Replacements in a minibinder against a DUF4259 domain-containing protein

The target is a DUF4259 domain-containing protein from Bacillota.

Target sequence: MGAWGIKALERDEGLDVLDILKNEYVPEHPVMDLGEMIELMKEEVMLGADFSQIDFLFDNTAMALAELYFQWKDNGKLDYDYEEAIWDKVTGFTASKEALAFLLRQLTDIKNEVPDEDGIREIVDLWKNEDSGEIAPVWSEHLDWLIKRLISEQEA

Starting binder, the first baseline: SPQAALERALRTLRRLLYEQGSGESARKRRIRLMDLGKVRIRAALAAGATEAELKQIARDIVEANQ

Backbone model:
């Protein structure tokens, strides 16, 4: 799998989230809504229909959506992949408490390593050292940061 | 259920496509083949295909377009 960093948006699966949004969502939604984006990703089978459907792709998508939302909150803009013209159309990014709770639940399930049918959480397993079983700190700190931000946003 | 079988077959197609490579050309190929897969797998489901047959369609798409 192609990746160039620790963020969910820094791998091919994250770029596919961006491509779906650019082609099917952003042109008609200059104010993005996190709940609408979650539903689109379910329709695209980039997210599972419910939390019992555990897949690396679904977990990476959930992290990618959180990364997008907080980039907007922090910077007031999105700029990815030299395609700044399409992202410049975005003038707002809203999130209901329900949408934030969805992402918080899925990221918490990742943090707690809620297992799939094989007894693993594949996205966490990707970042474990084979010998020690330790999770790479730079990645786990990023996950923790996303979780903290989601909690704080829900309480605002 | 028929919707769950569709979703699992499309998930299978996505996983197979990610296994085939990375980079811009792989992304464009995934977009094209996911669009093709949605059409073919939905048509097969409507014609009564089993989940196993839907997953085989996903594998056939990938093999035919390697």
């Amino acid at each position: 799998m192609g990746a160039w960093g620790i963020k969910a948006l820094e791998r091919d699966e994250g770029l596919d989230v961006l491509d779906i949004l650019k082609n099917e969502y952003v042109p008609e939604h200059p104010v993005m809504d996190l709940g609408e984006m979650i539903e689109l990703m379910k329709e695209e089978v980039m997210l599972g229909a419910d939390f019992s459907q555990i897949d690396f792709l679904f977990d990476n998508t959930a992290m990618a959506l959180a990364e997008l939302y907080f980039q907007w909150k922090d910077n007031g803009k999105l700029d990815y992949d030299y395609e700044e013209a399409i992202w410049d159309k975005v003038t707002g990014f809203t999130a209901s408490k329900e949408a934030l709770a969805f992402l918080l639940r899925q990221l918490t399930d990742i943090k707690n390593e809620v297992p799939d049918e094989d007894g693993i959480r594949e996205i966490v397993d990707l970042w474990k050292n084979e010998d020690s079983g330790e999770i790479a700190p730079v990645w786990s700190e990023h996950l923790d940061w996303l979780i903290k931000r989601l909690i704080s946003e829900q309480e605002a | 259920s028929p919707q769950a079988a569709l979703e699992r077959a499309l998930r299978t197609l996505r996983r197979l496509l990610y296994e085939q490579g990375s980079g811009e050309s792989a992304r464009k190929r995934r977009i094209r083949l996911m669009d093709l897969g949605k059409v073919r797998i939905r048509a097969a489901l409507a014609a009564g295909a089993t989940e196993a047959e839907l997953k085989q369609i996903a594998r056939d798409i990938v093999e035919a377009n390697q």

Every structure and every change in binding here is computed rather than measured.

Q: Assume p.Arg14Phe + p.Arg15Ile is introduced into the binder. Is binding predicted to drop?

A: Yes, sharply, and no reliable pose emerges. In the baseline's first helix, Arg14 forms a salt bridge with target Glu44, hydrogen-bonds to the backbone of Glu44 and Val45, and rests against Met46 and Leu57. Binder Arg15 pairs with target Asp55 and Glu122. Hydrophobic side chains cannot supply these polar bonds, though either replacement could be responsible.

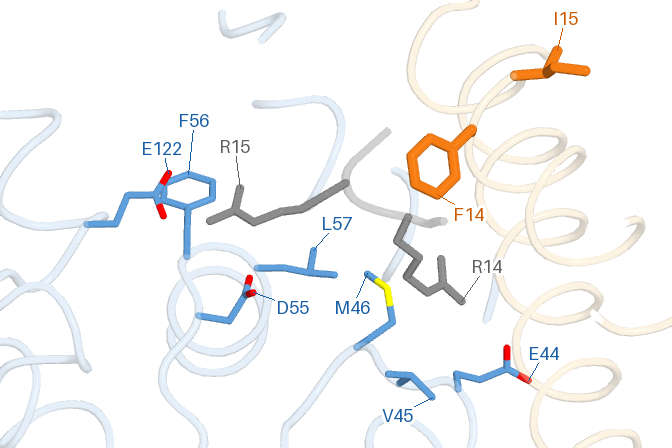
Binder p.Arg14Phe + p.Arg15Ile overlaid on the baseline pose near target Glu44, Asp55 and Glu122, with old side chains gray, new ones orange and target residues blue. These views use one predicted model apiece and draw its polar contacts as dashes; a bond that most other predictions lack is treated as absent in the text.

Q: How does p.Arg27Tyr + p.Ile31Thr affect recognition of the target?

A: Predicted recognition suffers badly, and the docking becomes uncertain. In the binder's second helix, Arg27 lies against target Leu15 and pairs with Asp19, which binder Ile31 also touches. Tyrosine lacks the charge and threonine offers less nonpolar surface, plausibly loosening the hold around that aspartate.

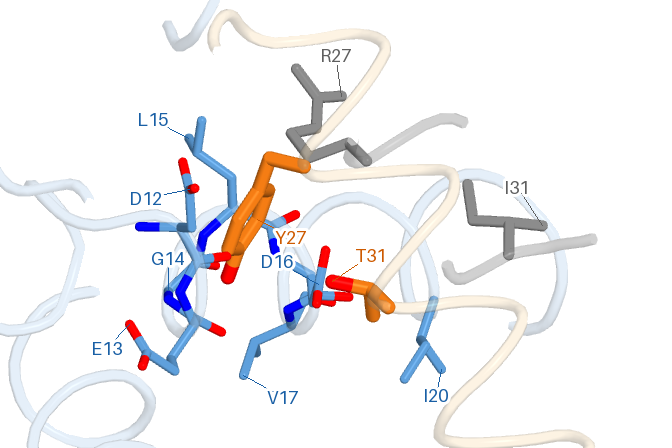
Binder p.Arg27Tyr + p.Ile31Thr on the baseline pose, near target Leu15, Asp16 and Ile20.

Q: Is p.Arg14Lys + p.Ile31Lys neutral for binding?

A: No, it is predicted to be very detrimental, with no dependable pose. Lysine keeps the charge of binder Arg14 but lacks the broad guanidinium group that can bond to target Glu44 and the nearby backbone together. Binder Ile31 changes too, so this reading is tentative.

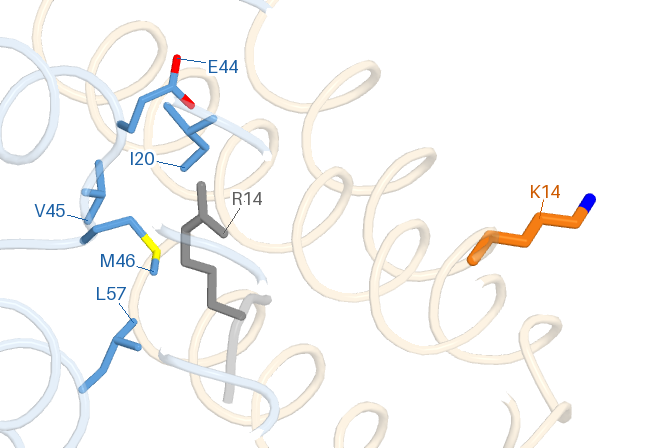
Binder p.Arg14Lys on the baseline pose, near target Glu44, Val45 and Met46.

Q: Does the p.Leu10Phe + p.Gly23Ala variant gain or lose affinity against the baseline?

A: It loses a great deal of predicted affinity and cannot be placed with confidence. Binder Leu10 sits against target Val45, where a ring may fit poorly. Gly23, in the binder's loop, hydrogen-bonds through its backbone to target Asp12, and the less flexible alanine might disturb that turn.

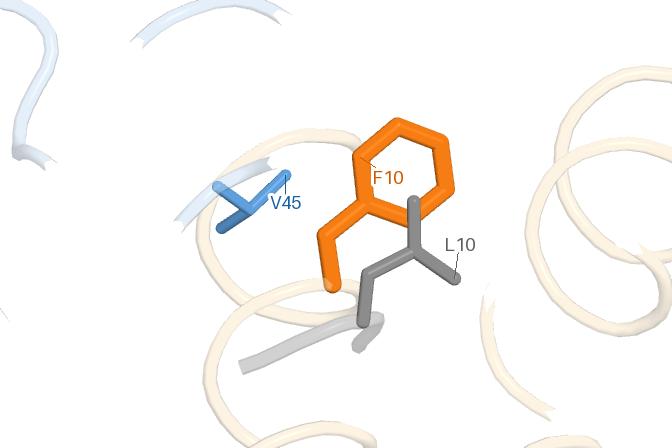
Binder p.Leu10Phe beside target Val45.

Q: Does p.Arg27Gln + p.Arg30Leu improve binding?

A: No, predicted binding is much worse, and the pose is unresolved. Binder Arg27 and Arg30 form salt bridges with target Asp19 and Asp16, respectively. Neutralising both probably leaves this acidic helix of the target without suitable partners.

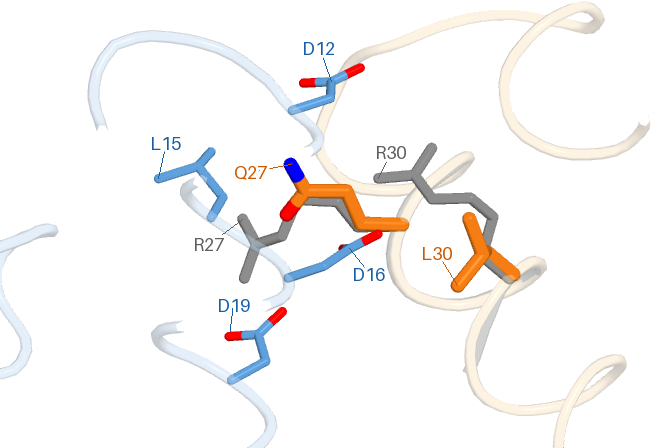
Binder p.Arg27Gln + p.Arg30Leu on the baseline pose, near target Asp16 and Asp19.

Q: Suppose the binder carries p.Leu10Phe + p.Tyr18Asn. Is binding predicted to fall?

A: Yes, steeply, with no trustworthy pose. Tyr18, on the binder's first helix, lies against target Glu13, Asp16 and Leu57 and hydrogen-bonds to Asp16. Asparagine is probably too short to do both jobs, although binder Phe10, facing target Val45, is also a suspect.

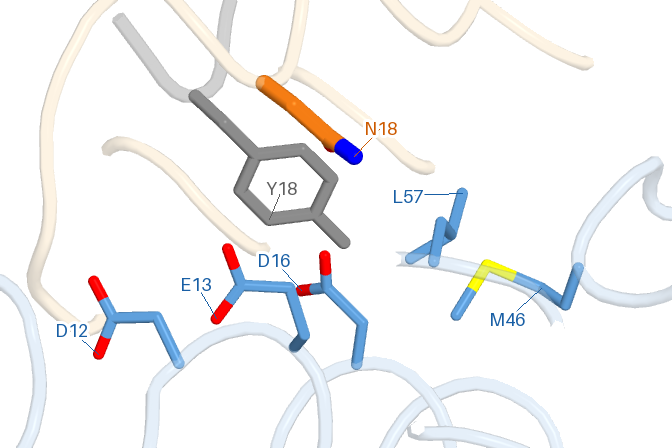
Binder p.Tyr18Asn near target Glu13, Asp16 and Leu57.

Q: What does p.Arg11Trp + p.Arg15Ile do to recognition?

A: Recognition is predicted to suffer greatly, and no convincing complex forms. Arg11, also on the binder's first helix, touches target Asp55 and Phe58 and pairs with Asp55, as does binder Arg15. Tryptophan may be too bulky here, and isoleucine offers the aspartate no hydrogen bond.

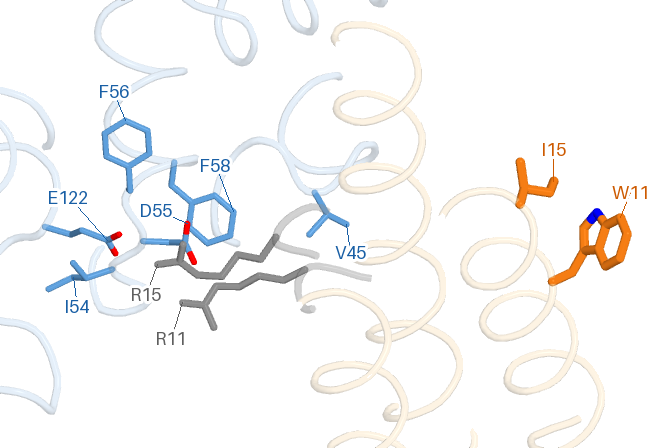
Binder p.Arg11Trp + p.Arg15Ile on the baseline pose, near target Asp55, Phe58 and Glu122.

Q: Is p.Glu7Gly + p.Tyr18Gln a neutral change?

A: No, it is predicted to be detrimental, and the placement is uncertain. Binder Glu7 only grazes target Val45, Ala49 and Gln53, but glycine can destabilise the first helix. Glutamine at binder position 18 lacks the ring that lies against target Glu13, Asp16 and Leu57. Either could matter.

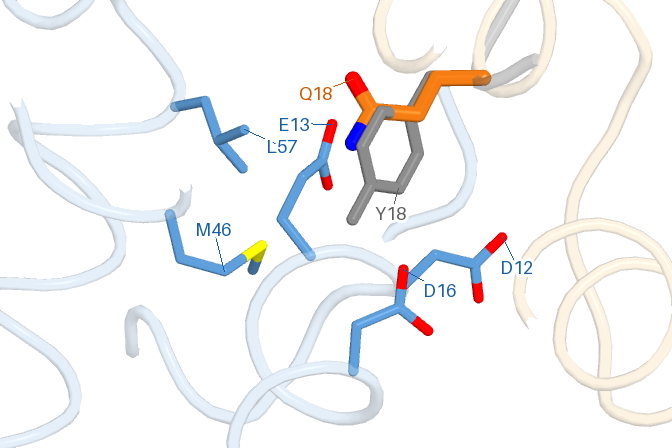
Binder p.Tyr18Gln on the baseline pose, near target Glu13, Asp16 and Leu57.

Q: Is affinity gained or lost with p.Arg11Ile + p.Arg15Gln?

A: Predicted affinity falls a long way, leaving no reliable pose. Both binder arginines that pair with target Asp55 are gone. Isoleucine also branches close to the backbone and may reach target Phe58 poorly, so shape could matter as much as charge.

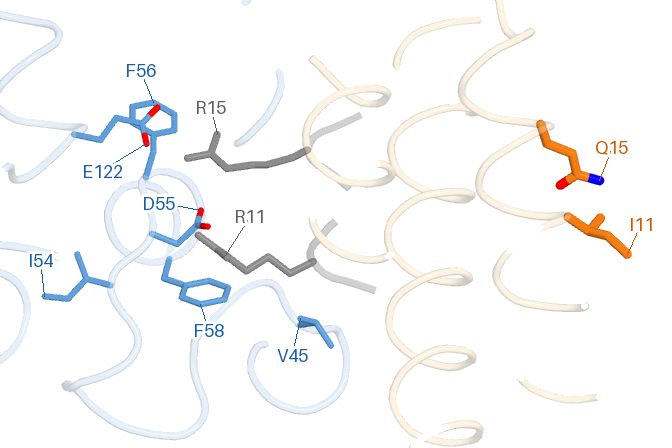
Binder p.Arg11Ile + p.Arg15Gln on the baseline pose, near target Asp55, Phe58 and Glu122.

Q: Does p.Glu7Ala + p.Ile31Val strengthen binding?

A: No, it is predicted to be roughly neutral, so the baseline stays. Binder Ala7 still brushes target Val45, while Val31 has no lasting contact where isoleucine touched target Asp19. Both original side chains seem to contribute little.

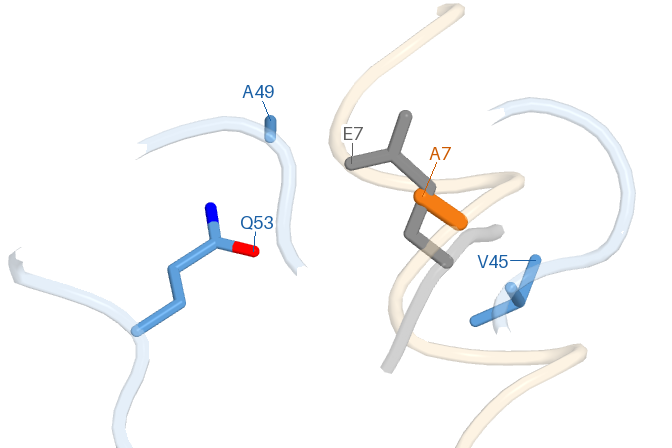
Binder p.Glu7Ala near target Val45, Ala49 and Gln53.

Q: With p.Glu7Tyr + p.Arg15Gln in place, is binding predicted to drop?

A: Yes, heavily, and the docking is doubtful. A large ring at binder position 7 may crowd the edge of the site near target Val45. Gln15 also gives up the salt bridges to target Asp55 and Glu122, and the effects cannot be separated.

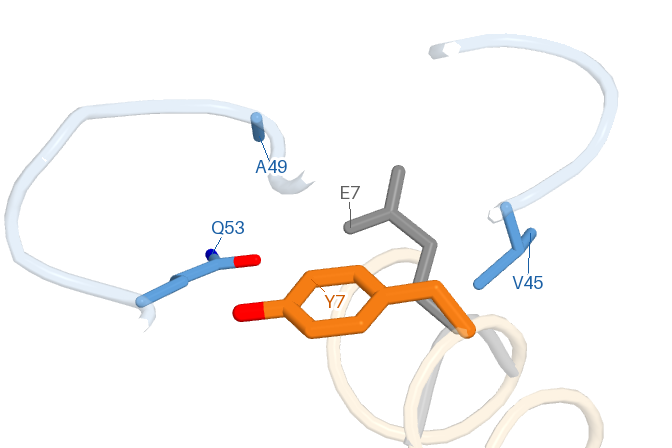
Binder p.Glu7Tyr on the baseline pose, near target Val45, Ala49 and Gln53.

Q: How well is the target recognised after p.Arg11Val + p.Ile31Glu?

A: Less well in the prediction, and the binder takes a different pose in which neither new residue keeps steady contact. Valine is probably too short to reach target Asp55 and Phe58. In the old pose, binder Glu31 would also bring negative charge beside target Asp19.

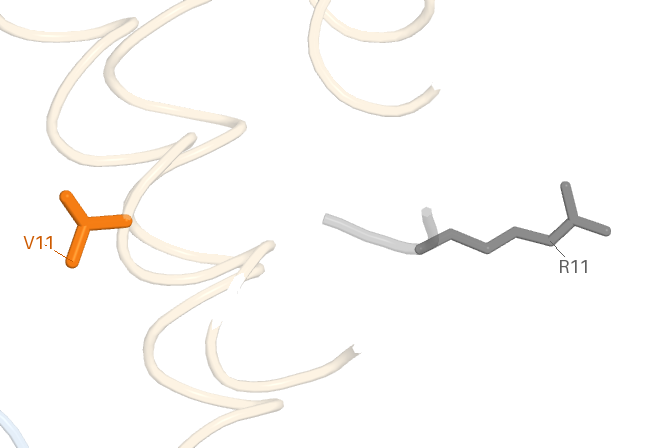
Binder p.Arg11Val, with the earlier binder laid onto the new pose and no target residue close enough to draw.

Q: Is p.Arg11Phe + p.Gly21Tyr neutral as far as binding goes?

A: No, it is predicted to be highly beneficial, and it becomes the baseline. Binder Phe11 gives up the salt bridge but nestles against target Val45, Asp55, Leu57 and Phe58, a largely hydrophobic patch. In the binder's loop, Gly21 grazed target Asp12, whereas Tyr21 makes no lasting contact. Binder Arg30 now also touches target Asp12. The ring at position 11 is the likelier cause, though it is not tested alone.

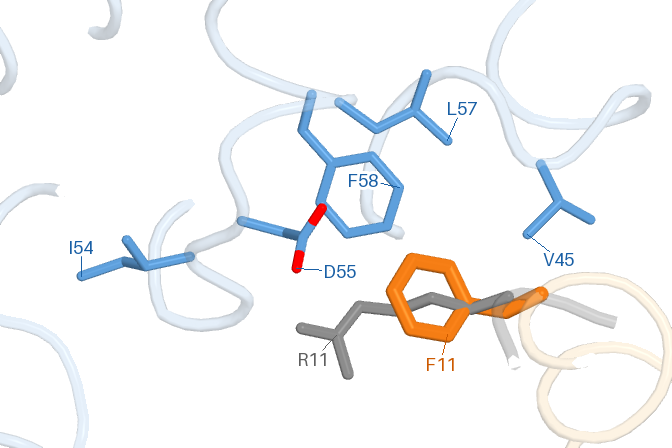
Binder p.Arg11Phe among target Val45, Asp55, Leu57 and Phe58.

Q: Against this new baseline, does p.Leu10Phe + p.Arg14Lys gain or lose affinity?

A: It loses much of its predicted affinity, with no credible pose. Binder Leu10's fit against target Val45 and Arg14's bonds to target Glu44 are disturbed together. Each replacement has appeared in a losing pair before, and binder Phe11 does not rescue them.

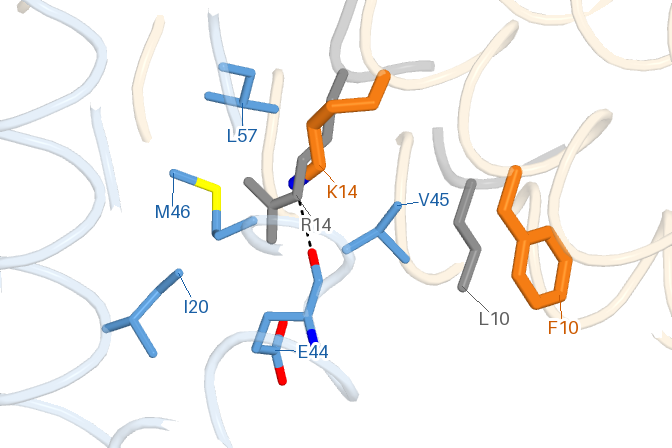
Binder p.Leu10Phe + p.Arg14Lys near target Glu44, Val45 and Met46.

Q: Does p.Phe11Ile + p.Arg14Phe improve binding?

A: No, it makes predicted binding far worse and the pose unreliable. The binder loses the ring that covers target Val45, Leu57 and Phe58, along with the arginine that bonds to Glu44. Moving an aromatic ring one turn along the helix apparently cannot compensate.

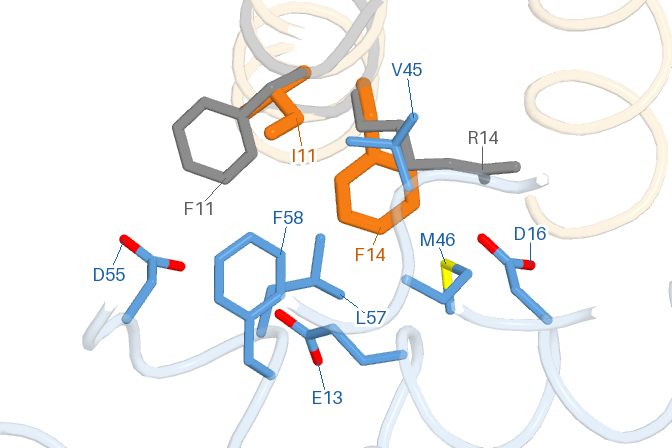
Binder p.Phe11Ile + p.Arg14Phe on the baseline pose, near target Val45, Met46, Leu57 and Phe58.

Q: Assume p.Glu7Arg + p.Glu24Gln is introduced. Is binding predicted to weaken?

A: Yes, greatly, and no clear pose is found. Binder Glu7 only skims target Val45, and Glu24, in the second helix, sits near the like-charged target Asp81. Removing that repulsion might be expected to help, so the contacts do not explain this result.

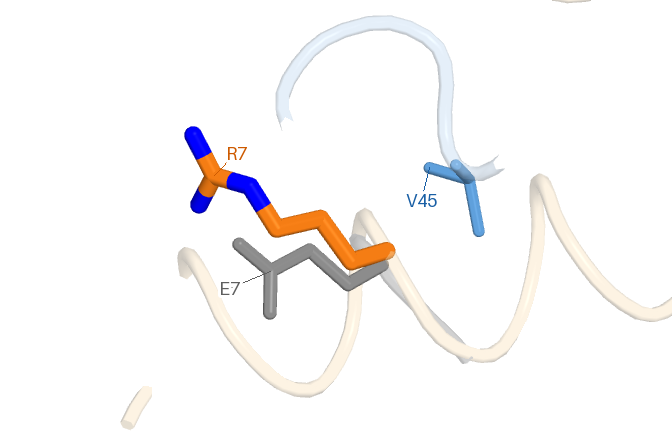
Binder p.Glu7Arg on the baseline pose, near target Val45.

Q: What effect does p.Phe11Leu + p.Arg15Gln have on recognition?

A: Predicted recognition improves, and this becomes the baseline. Binder Leu11 keeps contact with target Asp55 and Phe58 but not Val45 or Leu57. Binder Gln15 hydrogen-bonds to target Asp55 in place of arginine's salt bridge. The reduced packing does not explain the gain, but a positive charge at position 15 is evidently dispensable here. Gln15 fared badly alongside Ile11, which hints that leucine's shape suits the site better, although those designs also differ at position 21.

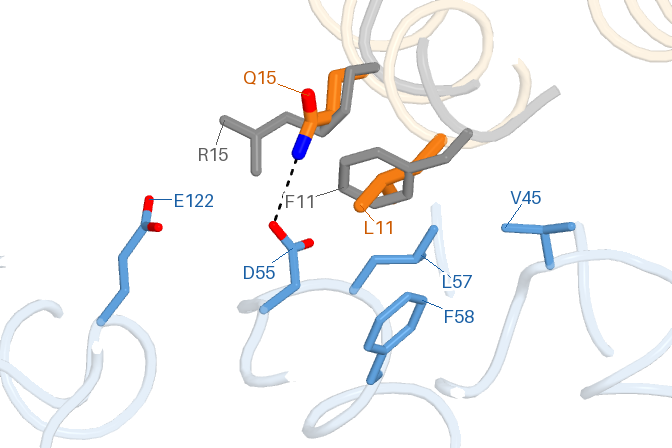
Binder p.Phe11Leu + p.Arg15Gln near target Asp55, Phe58 and Glu122.

Q: Is p.Glu19Ala + p.Tyr21Gly a neutral change?

A: No, it is predicted to be beneficial and is carried forward. Position 19, on the binder's first helix, has no steady contact before or after, and the restored Gly21 brushes target Asp12. Binder Ser22 now hydrogen-bonds to that aspartate instead of Gly23. Near target Asp81, the binder loses both Glu24's repulsion and a salt bridge from Arg27. The gain may be indirect, through a resettled loop or less negative charge facing an acidic target.

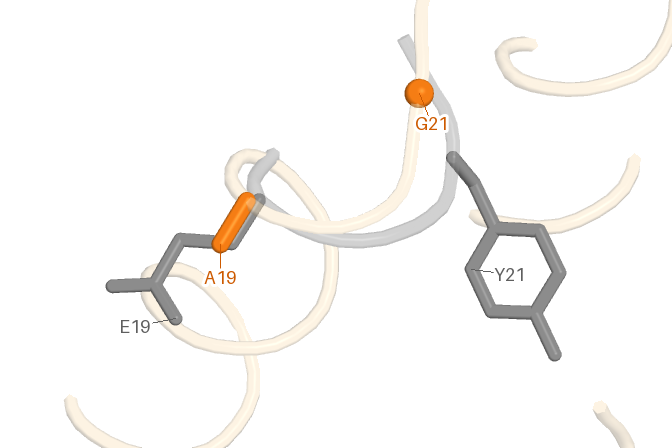
Binder p.Glu19Ala + p.Tyr21Gly, with no target residue close enough to draw.

This last baseline is the best design overall, with a confidently modelled interface and far better predicted binding than the start. Its net changes are p.Arg11Leu + p.Arg15Gln + p.Glu19Ala.

Final binder: SPQAALERALLTLRQLLYAQGSGESARKRRIRLMDLGKVRIRAALAAGATEAELKQIARDIVEANQ

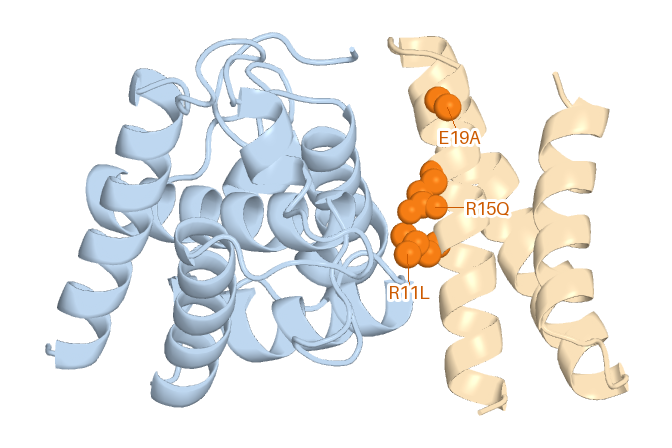
The final complex, with the target pale blue, the binder pale orange and side chains that differ from the start as orange spheres.

What does this target want from a binder? The predictions favor positive charges facing its acidic residues: binder Arg14 and Lys38 at target Glu44, Arg27 at Asp19, and Arg30 at Asp16. They favor binder Tyr18 for packing against target Leu57 while hydrogen-bonding to Asp16, and Leu10 against target Val45. Binder position 11 does best with leucine or phenylalanine against target Phe58. Alongside Leu11, glutamine at position 15 is enough for target Asp55, and the binder's loop offers target Asp12 a hydrogen bond from Ser22.

The predictions disfavor replacing binder Arg14, even with lysine, shortening Tyr18 or neutralising Arg27. They also disfavor phenylalanine at position 10, isoleucine, valine or tryptophan at 11, isoleucine at 15, large residues or glycine at 7, and polar or charged residues at 31. Every round changes two residues, so each of these preferences is an inference from pairs.